# Binder design review: protein phosphatase 1 regulatory subunit 7

The target is protein phosphatase 1 regulatory subunit 7 from leotiomyceta, possibly just one domain of it: MKNKEGWDGKMRMEPKAVITNPEALEDSDYSDPDAPTVEEIEADEDLLADEDVNAEDIDLVHCRISSISALKLERFPKLQRLCMRQNQISRINFPPNVAASLTELDLYDNLISHIKGLEEFHNLTSLDLSFNKIKHIKNISHLKKLTEIFFVQNKISRIEGLEELTGIKNLELGANKIRVRTI

The starting design is a 69-residue minibinder: MKIEAEKNEDGDITKVIIEMKVEDKELTIEIDVETGEQKVDAPPSSPSMKAKSFSVEDDEISFSVVIED

A model of the two together, with the target as the first chain:
């Protein structure tokens, strides 16, 4: 089984194969091909195996992804636009080279409740966090190049954390819990 | 960005005021809740600012803001 613990709440394709491999090659006494390390290979598929390492755009809509780190995105150093709509991501955790290269990140309809993990992003111009579980806008004040940010359908109750983002051209805050004080 | 509201005697929100800093300018939109009319107060040469998809329900507001040069 080459497995990989990598994916929490793993994304799965329709099974094609999968179960463990016999060849668990950690058999340490010698390389016995008959060692019964037949592992059922889990259906752990590299979603990006056929993707060009020079890709500037990657689209992973509706792929049941729960772990960004398991995608091994560091192998795409020219990546600029990444769409991961309709997945099961709860933690934003990107390799630093990709965080630095991304200009557009779409995480629409995921499971994010806390905005964390954006500290190494510097070139982001568009960020979609709509249809998540966010309650507090925070940890984005350094994203000085943002021109679009989307928070439709979250649980935000106060507008905060946006005062340093003076380049915003499109801000969406619909379907939240925003309440205002009377003046 | 700051957001404030006025209420009538029945506690209904009647006006929403959105303040936003764009580049080095302070822009304010006042939105009349009943009519949807928007009045923008901005320094000279400011970008155009508009609230879209505005609604108010049970003291909760929903909107987007678009800024055009």
């Amino acid at each position: 089984m080459k497995n990989k613990e990598g994916w929490d709440g793993k994304m799965r394709m329709e099974p094609k194969a999968v179960i463990t491999n016999p060849e668990a090659l950690e058999d340490s006494d010698y390389s016995d091909p008959d060692a019964p390390t037949v592992e059922e290979i889990e259906a752990d598929e590299d979603l990006l195996a056929d993707e060009d390492v020079n890709a500037e755009d990657i689209d992973l809509v509706h792929c049941r992804i729960s772990s960004i780190s398991a995608l091994k995105l560091e192998r795409f150093p020219k990546l600029q636009r990444l769409c991961m709509r309709q997945n099961q991501i709860s933690r934003i955790n990107f390799p630093p080279n990709v965080a630095a290269s991304l200009t557009e990140l779409d995480l629409y309809d995921n499971l994010i409740s806390h905005i964390k993990g954006l500290e190494e992003f510097h070139n982001l111009t568009s960020l979609d966090l709509s249809f998540n579980k966010i309650k507090h806008i925070k940890n984005i004040s350094h994203l000085k190049k943002l021109t679009e940010i989307f928070f439709v359908q979250n649980k935000i109750s106060r507008i905060e954390g946006l005062e340093e983002l003076t380049g915003i051209k499109n801000l969406e805050l619909g379907a939240n819990k925003i309440r205002v004080r009377t003046i | 960005m700051k957001i404030e509201a006025e209420k009538n005697e029945d506690g209904d929100i009647t006006k929403v005021i959105i303040e936003m800093k764009v580049e080095d300018k302070e822009l304010t939109i006042e939105i009349d809740v009943e009519t949807g009319e928007q009045k923008v107060d901005a320094p000279p040469s400011s970008p155009s600012m508009k609230a879209k998809s505005f609604s108010v329900e049970d003291d909760e507001i929903s909107f987007s803001v678009v800024i055009e040069d």

The site lies at the target's C-terminal end, from Ile159 to Ile183, and consists of loops around a short strand, Asn170 to Glu172. Binder residues 61 to 67 run alongside it, forming backbone hydrogen bonds, while the binder's first two strands add nonpolar contacts. All structures and effects described here come from computation, with outcomes judged by interface scores rather than experiment.

## 1. E60L/F63Y

The E60L/F63Y candidate is far inferior to the starting design by the score, and has no reliable pose. Binder Glu60 lies against target Lys177 and Arg179, and leucine removes a charge that complements them. Binder Phe63 rests on target Ile159 and Leu173, where tyrosine would bring a hydroxyl into nonpolar surroundings. Either mutation could be responsible.

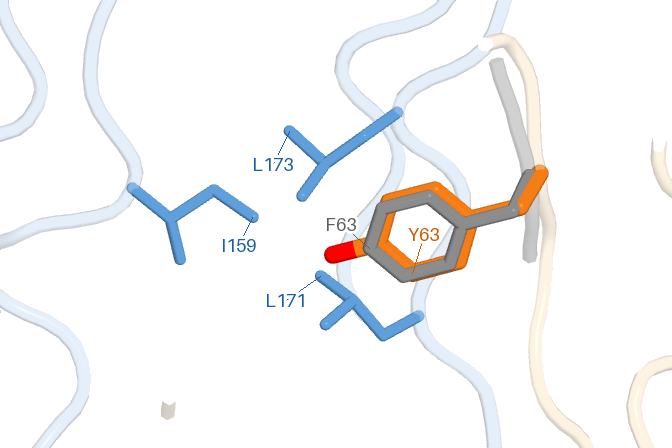
F63Y beside target Ile159, Leu171 and Leu173, with the old side chain in gray, the new one in orange and target residues in blue. Dashes in these pictures mark polar contacts in a single prediction; some don't hold up in repeat predictions, and the text doesn't count them.

## 2. V65E

V65E scores as far inferior, and its placement on the target is uncertain. Binder Val65, in strand 8, pairs its backbone with target Leu171. Glutamate could make the same hydrogen bond, so the likely trouble is a charge beside leucine, or a weaker preference for strand geometry.

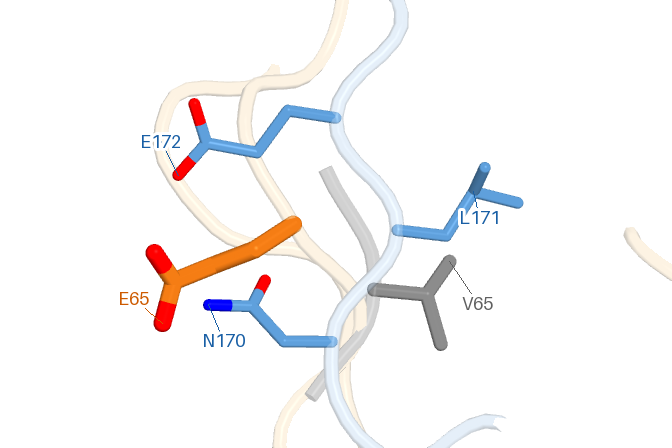
V65E laid onto the earlier design's pose, with target Asn170, Leu171 and Glu172.

## 3. V22D/I67V

With V22D/I67V, the score marks the candidate as far inferior. Binder Val22 only grazes target Thr166, while binder Ile67 both hydrogen-bonds to the backbone of target Lys169 and lies against that residue. No dependable pose remains. Aspartate may unsettle the binder's second strand, and valine offers less surface to Lys169, but the two effects cannot be separated.

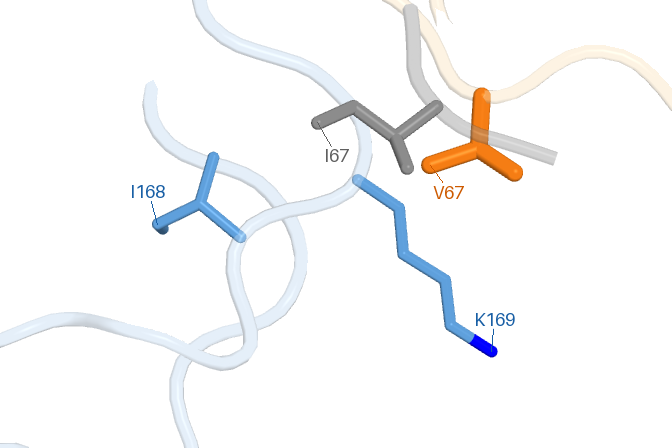
I67V beside target Ile168 and Lys169.

## 4. K21N/D69L

The pair K21N/D69L is far inferior by the score, leaving the binding mode unresolved. Asparagine shortens the binder side chain that rests on target Thr166. Leucine at the binder's last position cannot make the salt bridge that Asp69 forms with target Lys169. Either loss might loosen this end of the interface.

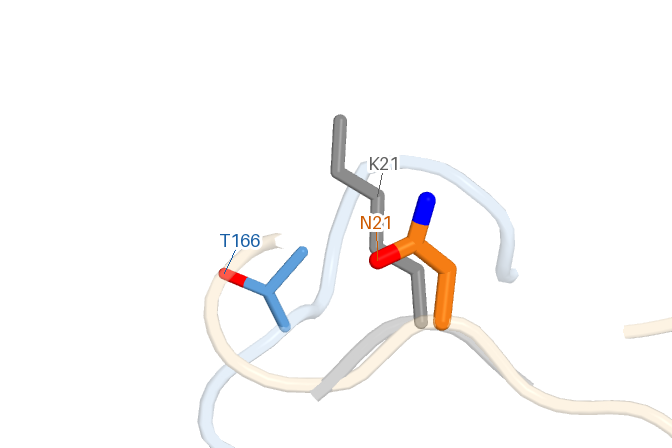
K21N beside target Thr166.

## 5. I67F

On its own, I67F gives a far inferior score. The prediction no longer settles on a pose, although phenylalanine is as nonpolar as the residue it replaces. Shape is the probable reason: branched isoleucine suits a strand and fits against target Lys169, where a rigid ring may not.

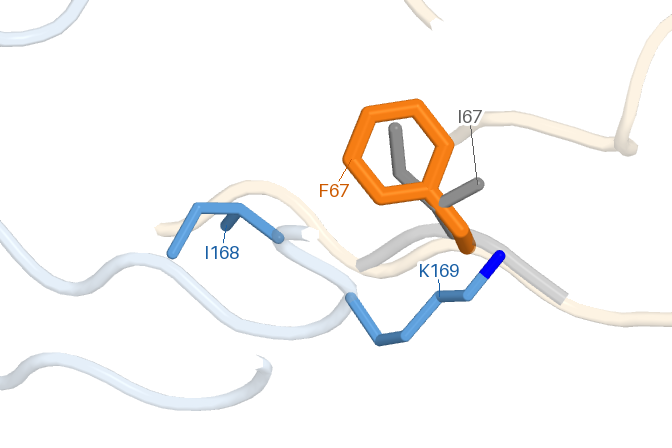
I67F laid onto the earlier design's pose, with target Ile168 and Lys169.

## 6. I17W/I61Y

I17W/I61Y proves far inferior by the score and cannot be placed with confidence. Binder Ile17 only brushes target Ile183. Binder Ile61 does more, pairing its backbone with target Ile178 and contacting Val180. Two large aromatic groups may crowd the interface or the binder's own fold.

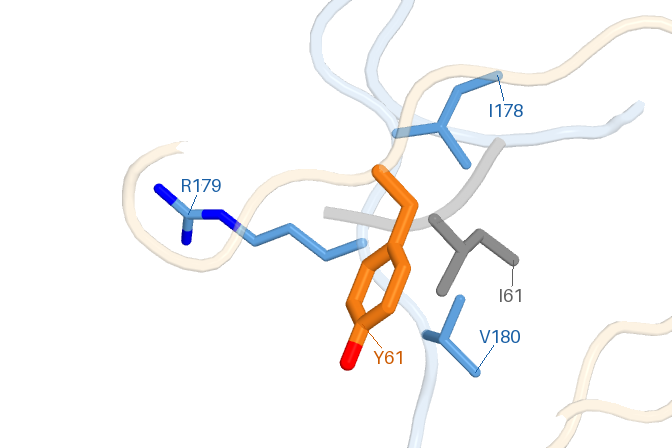
I61Y beside target Ile178, Arg179 and Val180.

## 7. V65T

By the score, V65T is far inferior, with no trustworthy pose. Threonine keeps valine's size and branching but exchanges a methyl group for a hydroxyl. Together with V65E, this suggests that binder position 65 needs a nonpolar side chain, even though its one clear target contact is the backbone bond to Leu171.

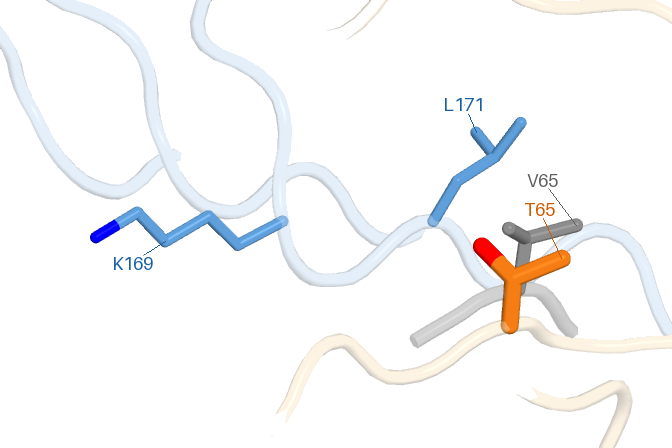
V65T beside target Lys169 and Leu171.

## 8. M20F/E60H

The M20F/E60H candidate is inferior by the score. Binder Met20 touches target Ile168, but Phe20 finds no stable contact, and neighbouring Lys21 loses its packing on target Thr166. His60 still lies against target Lys177 and Arg179, without glutamate's negative charge. Flexible methionine may fit better than a ring, though the lost charge could matter too. The starting design remains the working design.

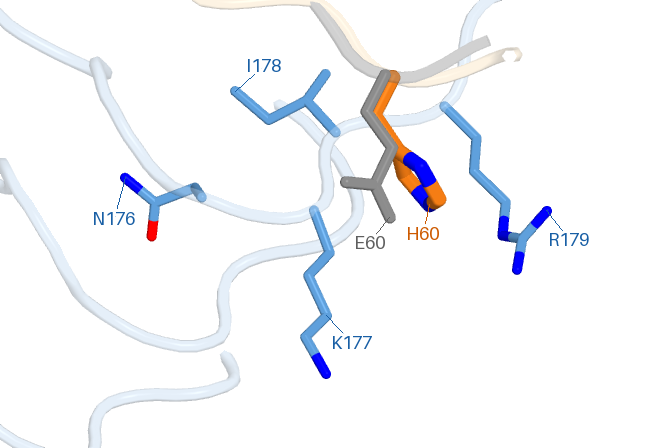
E60H beside target Asn176, Lys177, Ile178 and Arg179.

## 9. F63R/D69T

F63R/D69T comes out far inferior by the score, and no clear pose emerges. Arginine would put a charge where binder Phe63 meets target Ile159 and Leu173, and threonine gives up the salt bridge to target Lys169. The first looks the harsher mismatch, but neither is tested alone.

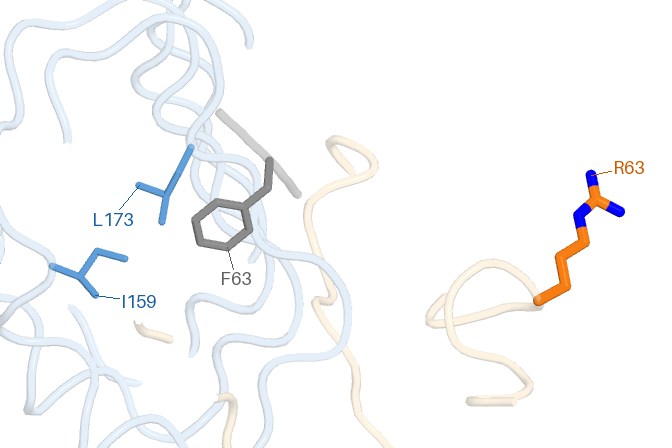
F63R laid onto the earlier design's pose, with target Ile159 and Leu173.

## 10. I3L/S62N

I3L/S62N is superior by the score and becomes the working design. Binder Leu3 keeps isoleucine's contacts with target Ile159 and Val180. Asn62 retains serine's hydrogen bond to the backbone of target Ala175 and also packs against Gly174, although binder Ala5 loses its backbone bond to target Arg181. The longer amide plausibly fills the space by this loop better, but the credit belongs to the pair.

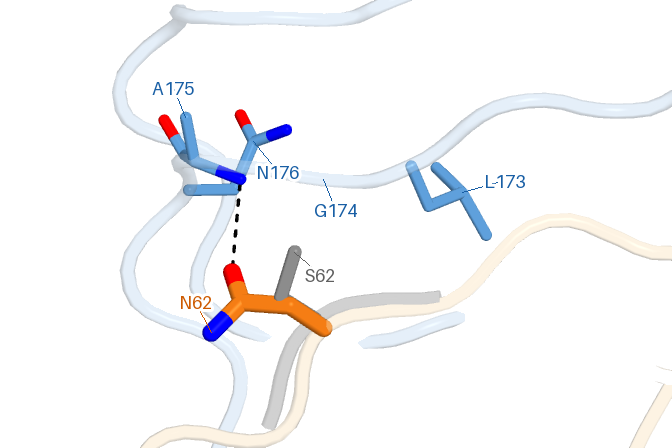
S62N beside target Leu173, Gly174, Ala175 and Asn176.

## 11. F63H/V65P

Against the new working design, F63H/V65P is far inferior by the score and lacks a credible pose. Histidine puts a smaller, polar ring next to target Leu173. Proline has no backbone NH to donate, so it would be expected to disrupt the pairing of binder position 65 with target Leu171.

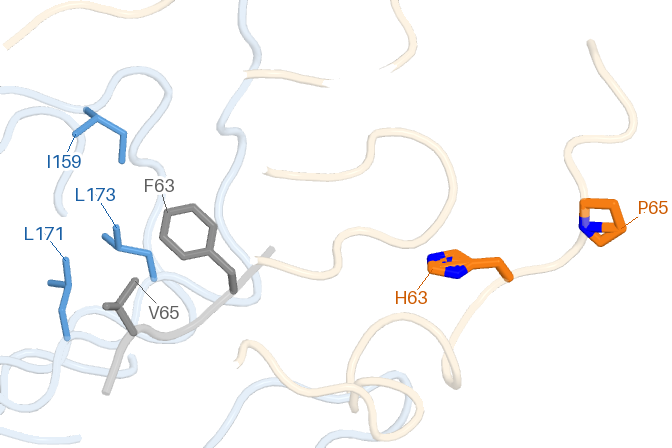
F63H/V65P laid onto the earlier design's pose, with target Ile159, Leu171 and Leu173.

## 12. F63L

The single mutation F63L scores as far inferior. Binder Leu63 keeps the backbone hydrogen bond to target Leu173 but loses the side-chain packing on it. A new salt bridge between binder Lys52 and target Glu172 does not make up the difference. Being nonpolar is apparently not enough here, and the reach and broad face of phenylalanine seem to matter.

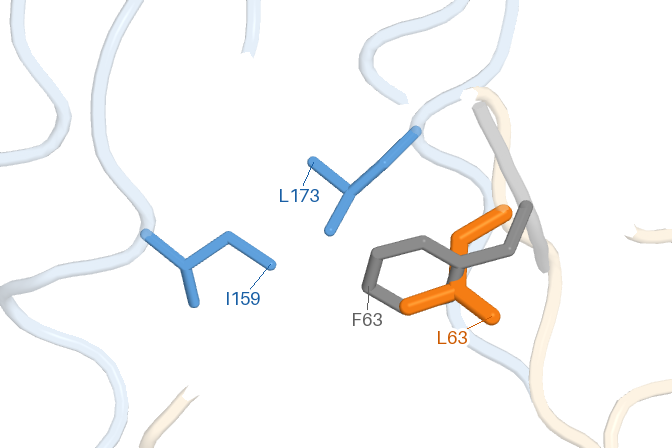
F63L beside target Ile159 and Leu173.

## 13. E4Q/N62R

For E4Q/N62R the score is far inferior and the pose uncertain. Binder Glu4 makes only glancing contact with target Val180, whereas Asn62 fits against target Gly174 and bonds to Ala175. Arginine may be too long for that spot, although the loss of Glu4's charge cannot be ruled out as a cause.

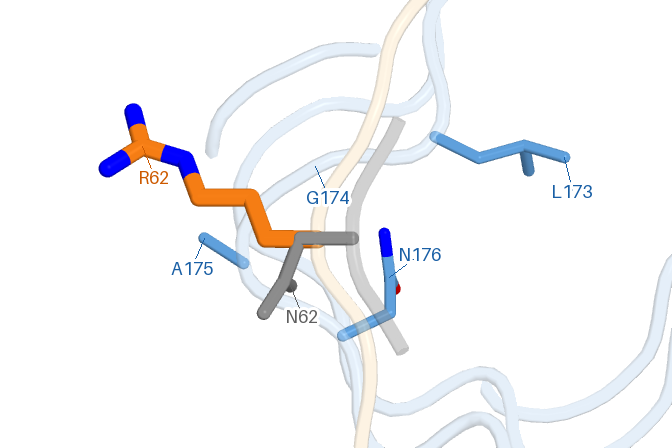
N62R beside target Leu173, Gly174, Ala175 and Asn176.

## 14. M1E/E4Q

The score rates M1E/E4Q far inferior, again without a settled pose. Binder Met1 covers target Ile159 and Leu171, a nonpolar surface that glutamate would suit poorly. However, this candidate shares E4Q with the previous one, so that mutation could contribute to both results.

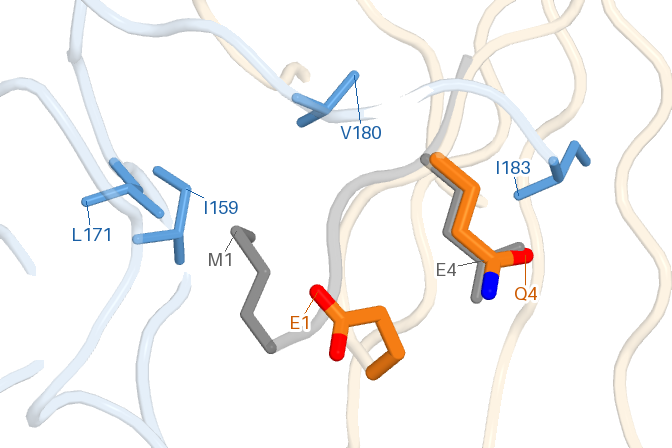
M1E/E4Q laid onto the earlier design's pose, with target Ile159, Leu171, Val180 and Ile183.

## 15. S64G

S64G is superior by the score and is carried forward. Binder Ser64 rests on target Glu172, while glycine only skims Leu171 to Leu173. Binder Lys52 now packs against Glu172, forms a salt bridge with it and hydrogen-bonds to target Asn170. Removing the serine side chain probably gives the lysine more room, so a position can help by making way for a neighbour.

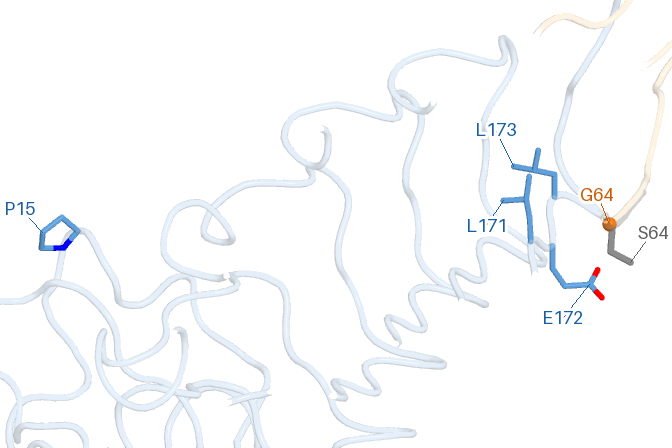
S64G with target Pro15, Leu171, Glu172 and Leu173.

## 16. K7R/V65I

The K7R/V65I candidate is superior by the score and takes over as the working design. Binder Arg7 keeps lysine's contact with target Thr182 and adds a hydrogen bond to the backbone of Val180, a natural role for a guanidinium group. Ile65 preserves the backbone bond to target Leu171 and stays nonpolar and branched, unlike glutamate or threonine. Arg7 supplies the visible new contact, but neither mutation is isolated.

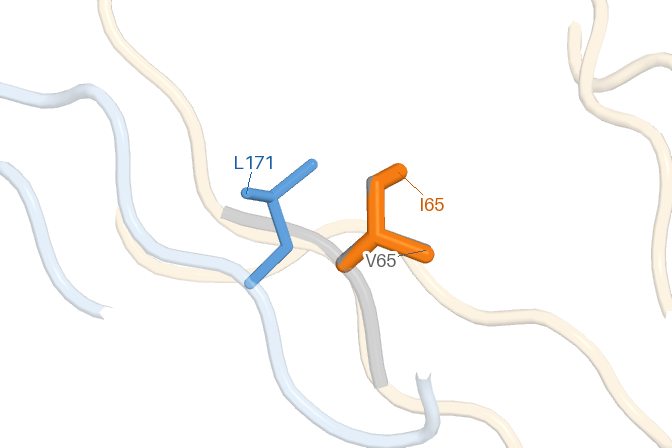
V65I beside target Leu171.

## 17. R7K/F63L

R7K/F63L is far inferior to the working design by the score. Binder Lys7 loses the bond to target Val180 and scarcely reaches Thr182. Leu63 holds its backbone bond to target Leu173 but packs on neither that residue nor Ile159. Binder Glu4 gains a contact with target Ile183, which does not compensate. F63L already carried a large penalty alone, so the cost of reverting Arg7 is unclear.

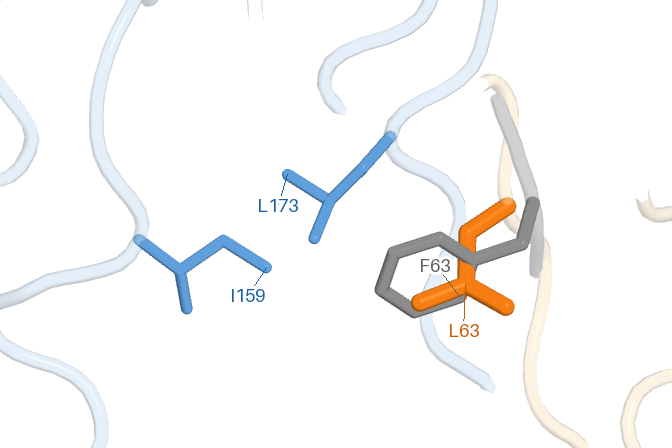
F63L in the later working design, beside target Ile159 and Leu173.

## The resulting design

The best design is candidate 16, carrying I3L/K7R/S62N/S64G/V65I: MKLEAERNEDGDITKVIIEMKVEDKELTIEIDVETGEQKVDAPPSSPSMKAKSFSVEDDEINFGIVIED

It is far superior to the starting design by the score, and its interface is predicted with confidence. In this model, binder Glu60 forms salt bridges with target Lys177 and Arg179, and the backbone of binder Asp58 accepts a hydrogen bond from Arg179. The original salt bridge from binder Asp69 no longer appears.

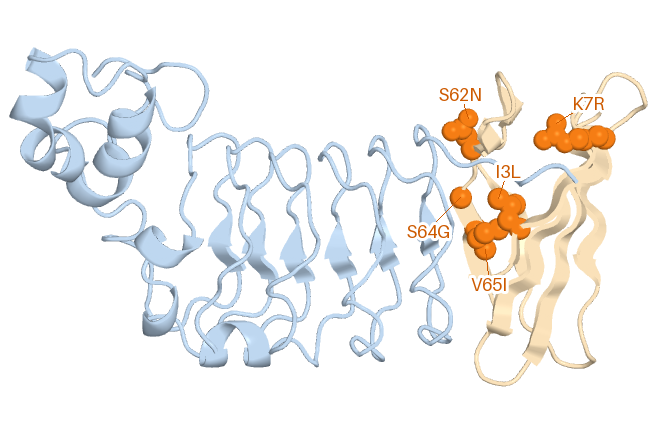
The whole final complex, with the target in pale blue, the binder in pale orange and the side chains that differ from the start as orange spheres.

## What this target wants from a binder

The predictions favor an extended binder edge whose positions 61, 63, 65 and 67 pair with the backbone of target Ile178, Leu173, Leu171 and Lys169, respectively. The preferred side chains are nonpolar: phenylalanine at 63 and isoleucine at the other three, with valine also workable at 65. Binder Met1, Leu3 and Phe63 together cover target Ile159, and Met20 meets target Ile168.

Around this core, the models favor glycine at binder position 64, with Lys52 reaching target Glu172 and Asn170. The best design also sets Asn62 against the target's Gly174 and Ala175, Arg7 against the backbone of Val180, and Glu60 by Lys177 and Arg179, though none of these is tested alone.

The clearest things to avoid, by these predictions, are leucine at binder position 63, a polar or charged side chain at 65, and phenylalanine at 67. Evidence from paired mutations also cautions against proline at 65, aromatic rings at 20 and 61, arginine at 62, polar groups at 63 and a charge at 1.